Mutations in an antibody Fv against a UPF0033 domain-containing protein from Bacillota

Target sequence: MNKRFIDCLGEMCPIPVIKAEEEFKKLNPGESFVLETDHSCAPLFIKKQLKKYKCKIKVKEVDFGIWQVTVEKC

Starting Fv, numbered sequentially along each chain: VH: QVQLVQSGAEVKKPGASVKVSCKASGYNFLSSLMNWMRQAPGQGLEWMGWIYPKFVLETYADKFQGRVTFTLDTSISTAYMELSRLRSDDTAVYYCARIGDFEIPEFYWGQGTLVTVSS VL: DVVMTQSPLSLPVTLGQPASISCRSSQSLLASKGKNYLHWYLQKPGQSPQLLIYLASNRASGVPDRFSGSGSGTDFTLKISRVEAEDVGVYYCMQGVNATWTFGQGTKLEIK

Modelled complex:
């Protein structure tokens, strides 16, 4: 499974959301990406925006104040 | 050229609500942040929040949380700010202001809307 | 809840002399990639605020090189090497961390 990585460290909302949606549109079913952010608003806004699509979203705090958002297209 | 045209001045009584409109032109309305600011007479600038039209994502400053609502009519490229339960210290000029870049935050301002709250 | 504190709030300056304005934040504005989300604006009389400095130290387009910004974390400084008459107005620092903007109180620069 090919997993793309989107580095959004230091980027403010809504930039991670824009990048997440753009990358999601490029995915085939079963493909996924991981987006990394240090802005706590980004995981919430990504979930809110991508909720309208058929996808699985997981959020993990991988270090203090750093989150990885994994999005898989269904 | 970016243009932001706001609705006209309003006079309100304490406890009422006000809704200010901001019609945008000259840029991609959906892909730019729309901020709302205010400046009371003789006072400094105060950020109220922003809305990102494409995703209808909004953030409000803590001071205004629960009293302010941002809405859109994307068919006419117009943003709205509604402030409820007005008090006399809400008397200010209210601005919409657009930016396209978070790291180089150059604002393009509307002309302002004076809201006067008096009993 | 980030609090931005400017000093001085009033700055009378002799034409041609240097000026310095301090801005302190209640929280660090340094992001994980070393960027300081602190910006400076000038609001000239009767005008909208215009961007002078972004990300602590970068001059915005068209801003004269007599303006410079410095600092990191919580303490930031705007310097004007030689004040000109056109520099009169209110200077604001503004933080842009965590999807919020917060202005300082403003510093009114006047020619004495």

All structures and binding outcomes here are computed predictions, with no measurements behind them.

1. Bearing heavy-chain phenylalanine 55 to lysine, heavy-chain glutamate 58 to threonine and light-chain tyrosine 37 to phenylalanine, the Fv is predicted to bind less strongly. In the starting design, Phe55 of CDR-H2 rests against target Val17, Ile18, Glu21 and Gln49, Glu58 grazes the target, and Tyr37 of CDR-L1 hydrogen-bonds to the backbone of target Gly10. The variant cannot be placed reliably, so its contacts are unknown. The starting design remains the incumbent.

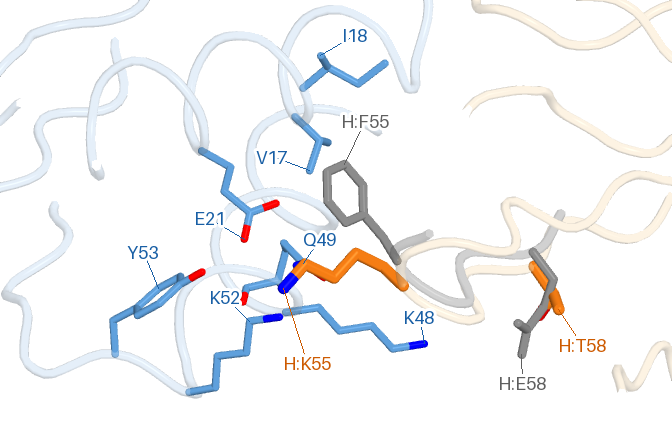
Heavy-chain phenylalanine 55 to lysine and glutamate 58 to threonine on the earlier pose, with old side chains gray, new ones orange, and target residues including Val17, Ile18 and Lys48 blue. These views use one predicted model apiece and draw its polar contacts as dashes; the discussion ignores those that don't recur across predictions.

2. As a result of heavy-chain tyrosine 52 to histidine, light-chain serine 32 to glutamate and light-chain glycine 96 to alanine, predicted affinity decreases. Tyr52 of CDR-H2 covers target Pro14 and Ile18, Ser32 of CDR-L1 hydrogen-bonds to target Asp38, and Gly96 of CDR-L3 skims target Met12. Glutamate might repel that aspartate, but no dependable complex emerges and no mutation is isolated.

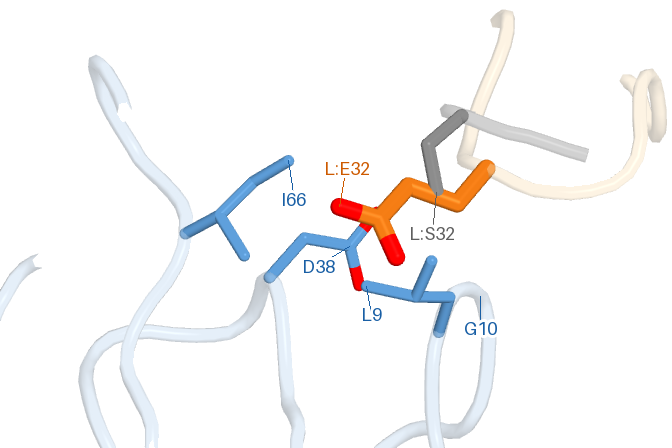
Light-chain serine 32 to glutamate on the earlier pose, near target Leu9 and Asp38.

3. The computed outcome for heavy-chain phenylalanine 55 to tyrosine, compared with the incumbent, is a loss. One added hydroxyl leaves the binding geometry uncertain. The site beside target Val17 and Ile18 may lack room for that group or penalize its burial.

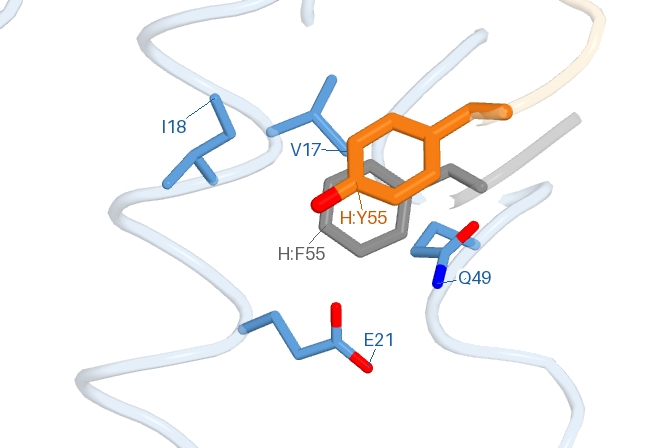
Heavy-chain phenylalanine 55 to tyrosine, with target Val17, Ile18, Glu21 and Gln49.

4. Introducing light-chain glycine 96 to threonine increases predicted affinity. Glycine brushes target Met12, and threonine touches target His39 just as lightly, so direct contacts do not explain the gain. Elsewhere, heavy-chain Trp50 shifts from target Cys13 to Phe45, which suggests that replacing a flexible glycine alters how the Fv sits. This variant becomes the incumbent.

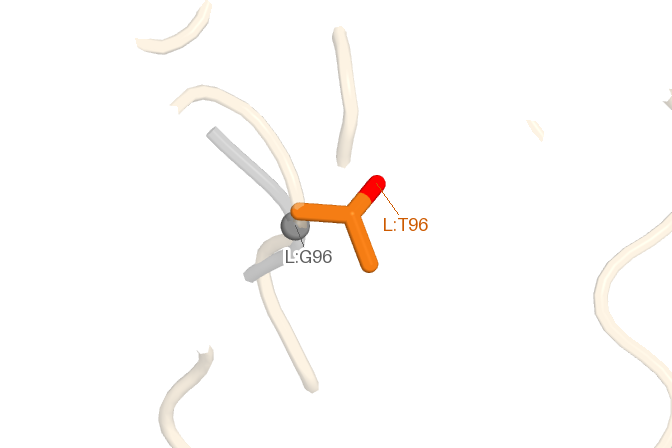
Light-chain glycine 96 to threonine, with the earlier Fv laid onto the new pose.

5. The variant with heavy-chain tyrosine 52 to phenylalanine, heavy-chain phenylalanine 55 to glutamine and light-chain threonine 96 to serine is predicted to be a far weaker binder than the incumbent. Both original rings meet target Ile18, whereas Thr96 is peripheral. Polar glutamine is a plausible cause of the loss, although the mutations come together and give no trustworthy structure.

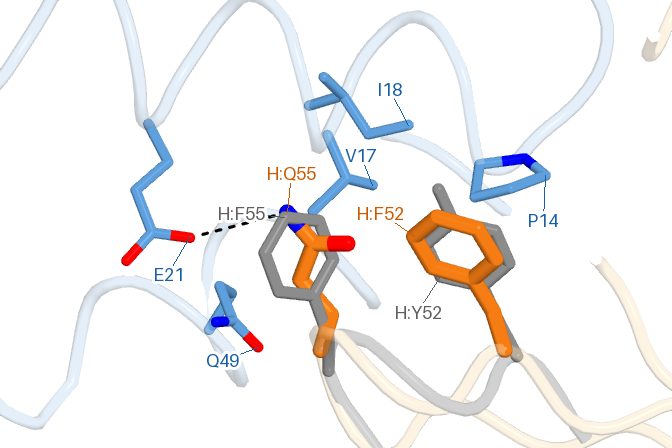
Heavy-chain tyrosine 52 to phenylalanine and phenylalanine 55 to glutamine, near target Pro14, Val17 and Ile18.

6. One change is made: heavy-chain phenylalanine 55 to asparagine. The predicted outcome is a steep decline. The new contacts cannot be assigned, but a short polar amide is unlikely to cover target Val17 and Ile18 as the ring does. Together with the tyrosine result, this suggests that the site needs a large, wholly nonpolar side chain.

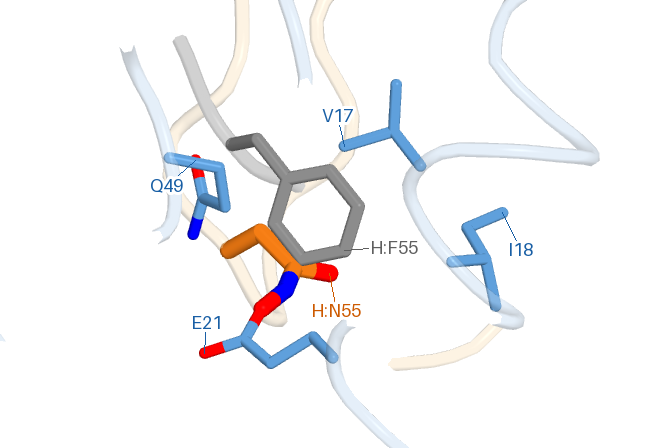
Heavy-chain phenylalanine 55 to asparagine, with target Val17, Ile18, Glu21 and Gln49.

7. Bearing heavy-chain leucine 33 to lysine, the Fv is expected to bind much less strongly. Leu33 of CDR-H1 lies against the nonpolar ring of target Pro14. The variant has no reliable docked arrangement, perhaps because lysine would bury a charge there without a partner.

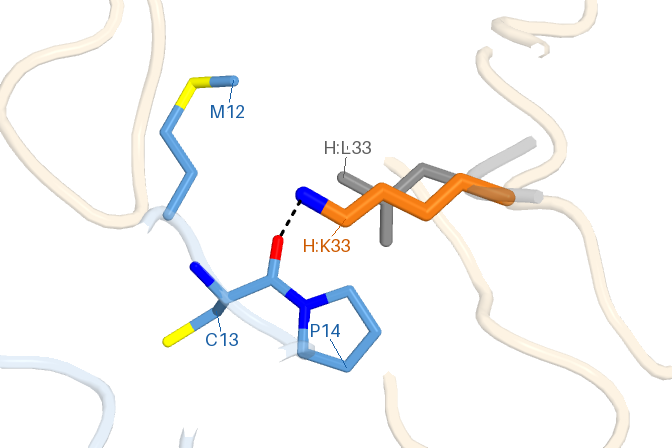
Heavy-chain leucine 33 to lysine, beside target Met12, Cys13 and Pro14.

8. As a result of light-chain tyrosine 37 to phenylalanine, predicted affinity increases. In the incumbent, Tyr37 contacts target Gly10 and His39 and now hydrogen-bonds to target Asp38. Phenylalanine gives up that bond, keeps the packing and adds target Met12, while light-chain Lys35 gains a hydrogen bond to the target's Gly10 backbone. These gains appear to outweigh the lost hydroxyl. The same mutation is present in variant 1, where its companions may mask its value. This variant becomes the incumbent.

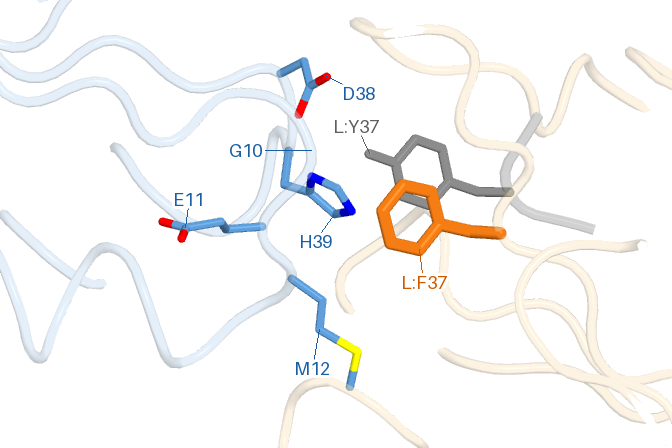
Light-chain tyrosine 37 to phenylalanine, near target Gly10, Met12, Asp38 and His39.

9. The computed outcome for heavy-chain tryptophan 50 to phenylalanine, tyrosine 52 to valine and glutamate 58 to tyrosine is a loss against the incumbent. Each CDR-H2 mutation removes an interaction. Trp50 at this stage reaches target Cys13 and Phe45, but phenylalanine reaches only the latter. Valine keeps target Pro14 and loses Ile18, and Tyr58 cannot form the salt bridge that Glu58 now makes with target Lys48. Their separate costs are unknown.

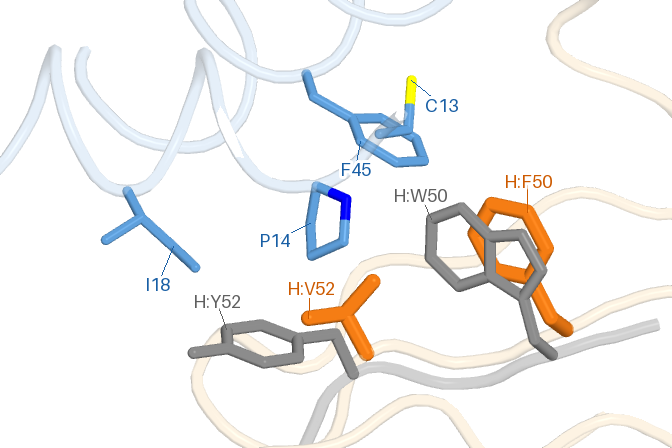
Heavy-chain tryptophan 50 to phenylalanine and tyrosine 52 to valine, with target Cys13, Pro14, Ile18 and Phe45.

10. Introducing heavy-chain asparagine 28 to threonine, heavy-chain glycine 100 to lysine and light-chain alanine 31 to lysine raises predicted affinity. Neither heavy-chain position holds a lasting target contact, before or after. In CDR-L1, Ala31 hardly reaches target Asp38, whereas the longer lysine lies along target Asp38 and His39 and hydrogen-bonds to the aspartate's backbone. Heavy-chain Phe102 and Glu103 also gain contact with target Met12, and light-chain Asn98 bonds to the target's Ser40 backbone, though some light-chain packing on target Leu9 and Gly10 disappears. Lys31 offers the most direct explanation, but credit belongs to the group, and all three mutations pass into the new incumbent.

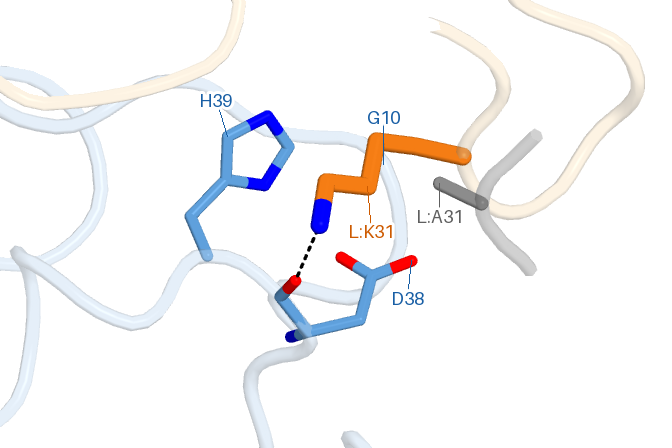
Light-chain alanine 31 to lysine, beside target Gly10, Asp38 and His39.

11. The variant with heavy-chain leucine 57 to phenylalanine, glutamate 58 to histidine and phenylalanine 102 to isoleucine is modelled as a far weaker binder than the incumbent. Target Lys48 loses both its packing against Leu57 and its salt bridge with Glu58. In CDR-H3, Ile102 retains target Met12, Pro14 and Ile15 but misses Ile18. Heavy-chain Leu33 and Glu103 and light-chain Asn98 also lose contacts, so the disturbance seems to spread across the interface.

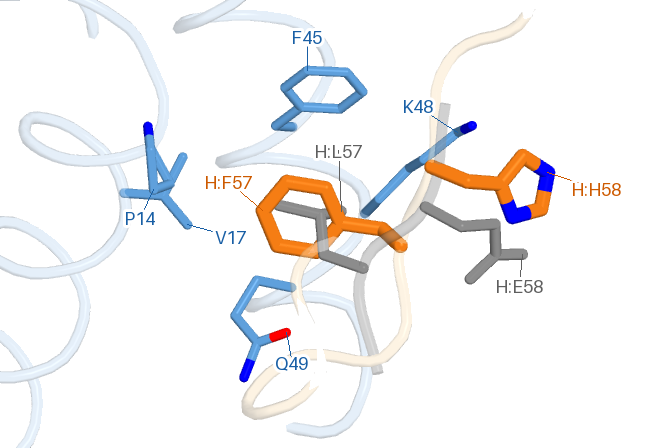
Heavy-chain leucine 57 to phenylalanine and glutamate 58 to histidine, near target Val17, Phe45 and Lys48.

12. Bearing light-chain phenylalanine 37 to tyrosine, the Fv is predicted to bind less strongly. The restored tyrosine keeps target His39 and hydrogen-bonds to the target's Gly10 backbone, but it leaves target Met12, and light-chain Asn98 loses its bond to target Ser40. As in variant 8, nonpolar packing appears to be worth more here than a hydrogen bond.

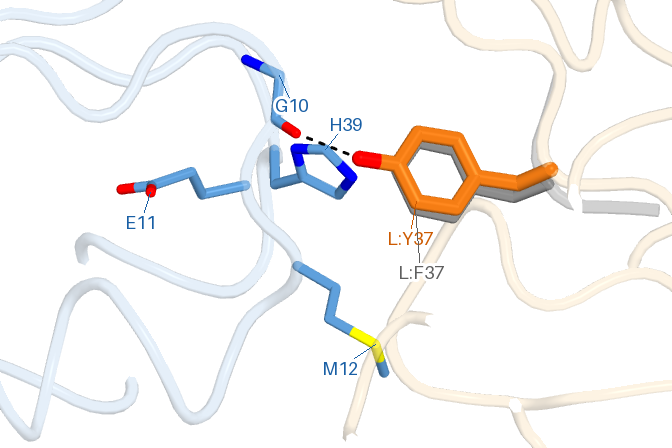
Light-chain phenylalanine 37 to tyrosine, with target Gly10, Met12 and His39.

13. As a result of light-chain serine 32 to tyrosine, threonine 96 to tyrosine and tryptophan 101 to methionine, computed affinity falls. Tyr32 adds packing against target Asp38 and Ile66 but lacks serine's side-chain hydrogen bond to that aspartate. Tyr96 meets target Met12 and bonds to the target's Cys13 backbone. However, Met101 in CDR-L3 loses tryptophan's contact with target Met12, heavy-chain Glu103 leaves the same residue, and light-chain Val97 loses its backbone bond to target His39. The new contacts apparently fail to repay these losses.

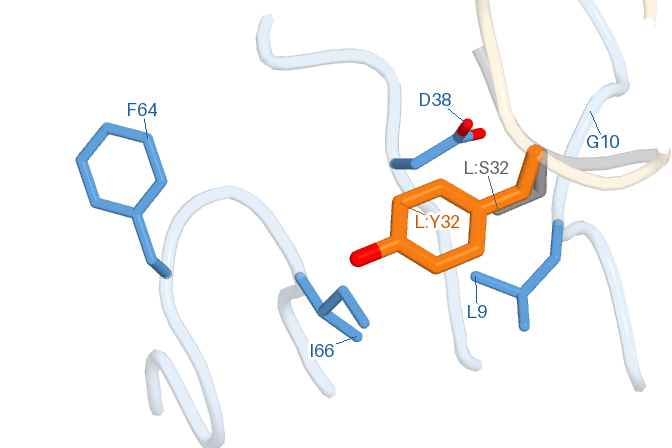
Light-chain serine 32 to tyrosine, near target Leu9, Asp38 and Ile66.

14. The predicted outcome for light-chain lysine 31 to tyrosine, asparagine 98 to isoleucine and tryptophan 101 to methionine is a large loss relative to the incumbent. Tyr31 preserves the packing against target Asp38 and His39 but not the bond to the target backbone. Ile98 has no polar side chain to bond with target Ser40, and Met101 only grazes target Met12. Light-chain Phe37 and heavy-chain Glu103 also leave that target methionine, and the light-chain Val97 bond again breaks. Met101 thus appears in two weaker variants, but never alone.

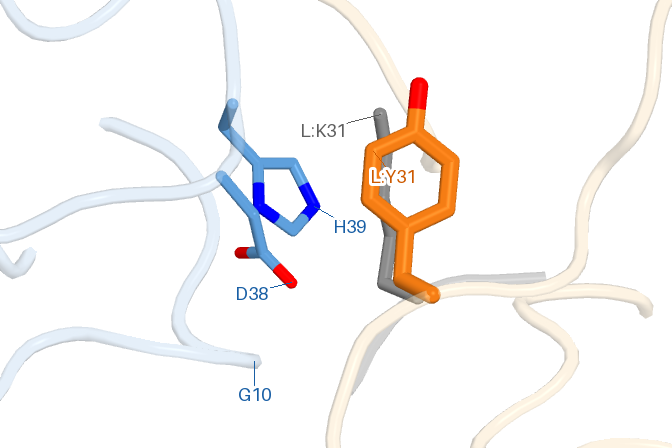
Light-chain lysine 31 to tyrosine, beside target Gly10, Asp38 and His39.

15. Introducing light-chain serine 32 to asparagine leaves predicted affinity about the same. Both residues touch target Leu9 and hydrogen-bond to target Asp38 through backbone and side chain, which probably explains the tolerance. Light-chain Lys33 regains packing against target Leu9, while light-chain Asn98 loses its bond to target Ser40. The incumbent keeps serine.

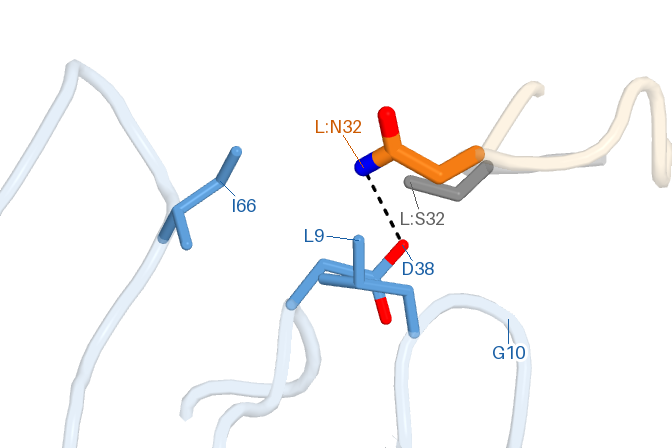
Light-chain serine 32 to asparagine, with target Leu9, Gly10, Asp38 and Ile66.

The best design is variant 10, which is predicted to bind far more strongly than the starting Fv, through a confidently modelled interface. It carries heavy-chain Thr28 and Lys100 and light-chain Lys31, Phe37 and Thr96.

Final sequence: VH: QVQLVQSGAEVKKPGASVKVSCKASGYTFLSSLMNWMRQAPGQGLEWMGWIYPKFVLETYADKFQGRVTFTLDTSISTAYMELSRLRSDDTAVYYCARIKDFEIPEFYWGQGTLVTVSS VL: DVVMTQSPLSLPVTLGQPASISCRSSQSLLKSKGKNFLHWYLQKPGQSPQLLIYLASNRASGVPDRFSGSGSGTDFTLKISRVEAEDVGVYYCMQTVNATWTFGQGTKLEIK

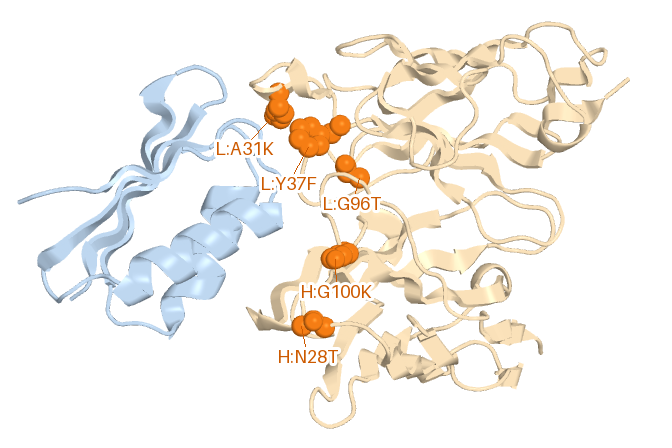
The final complex, with the target pale blue, the Fv pale orange and side chains that differ from the start as orange spheres.

The predictions favor a nonpolar heavy-chain surface against the target's helices: Leu33, Trp50, Tyr52, Phe55, Leu57 and Phe102 together cover target Pro14, Ile15, Val17, Ile18 and Phe45. Single mutations support Leu33 and Phe55 most directly. Acidic heavy-chain Glu58 pairs with target Lys48, although its contribution is never isolated.

Against the target's loops, the predictions favor light-chain phenylalanine over tyrosine at 37 and threonine over glycine at 96. They also point to light-chain Trp101 against target Met12, a small hydrogen-bonding residue at light-chain 32 for target Asp38, and donors such as light-chain Lys31 and Asn98 that reach the target backbone. They disfavor lysine beside target Pro14, polar groups at heavy-chain 55, and combinations that shrink the contacting aromatic side chains or break hydrogen bonds to the target backbone from Asp38 to Ser40.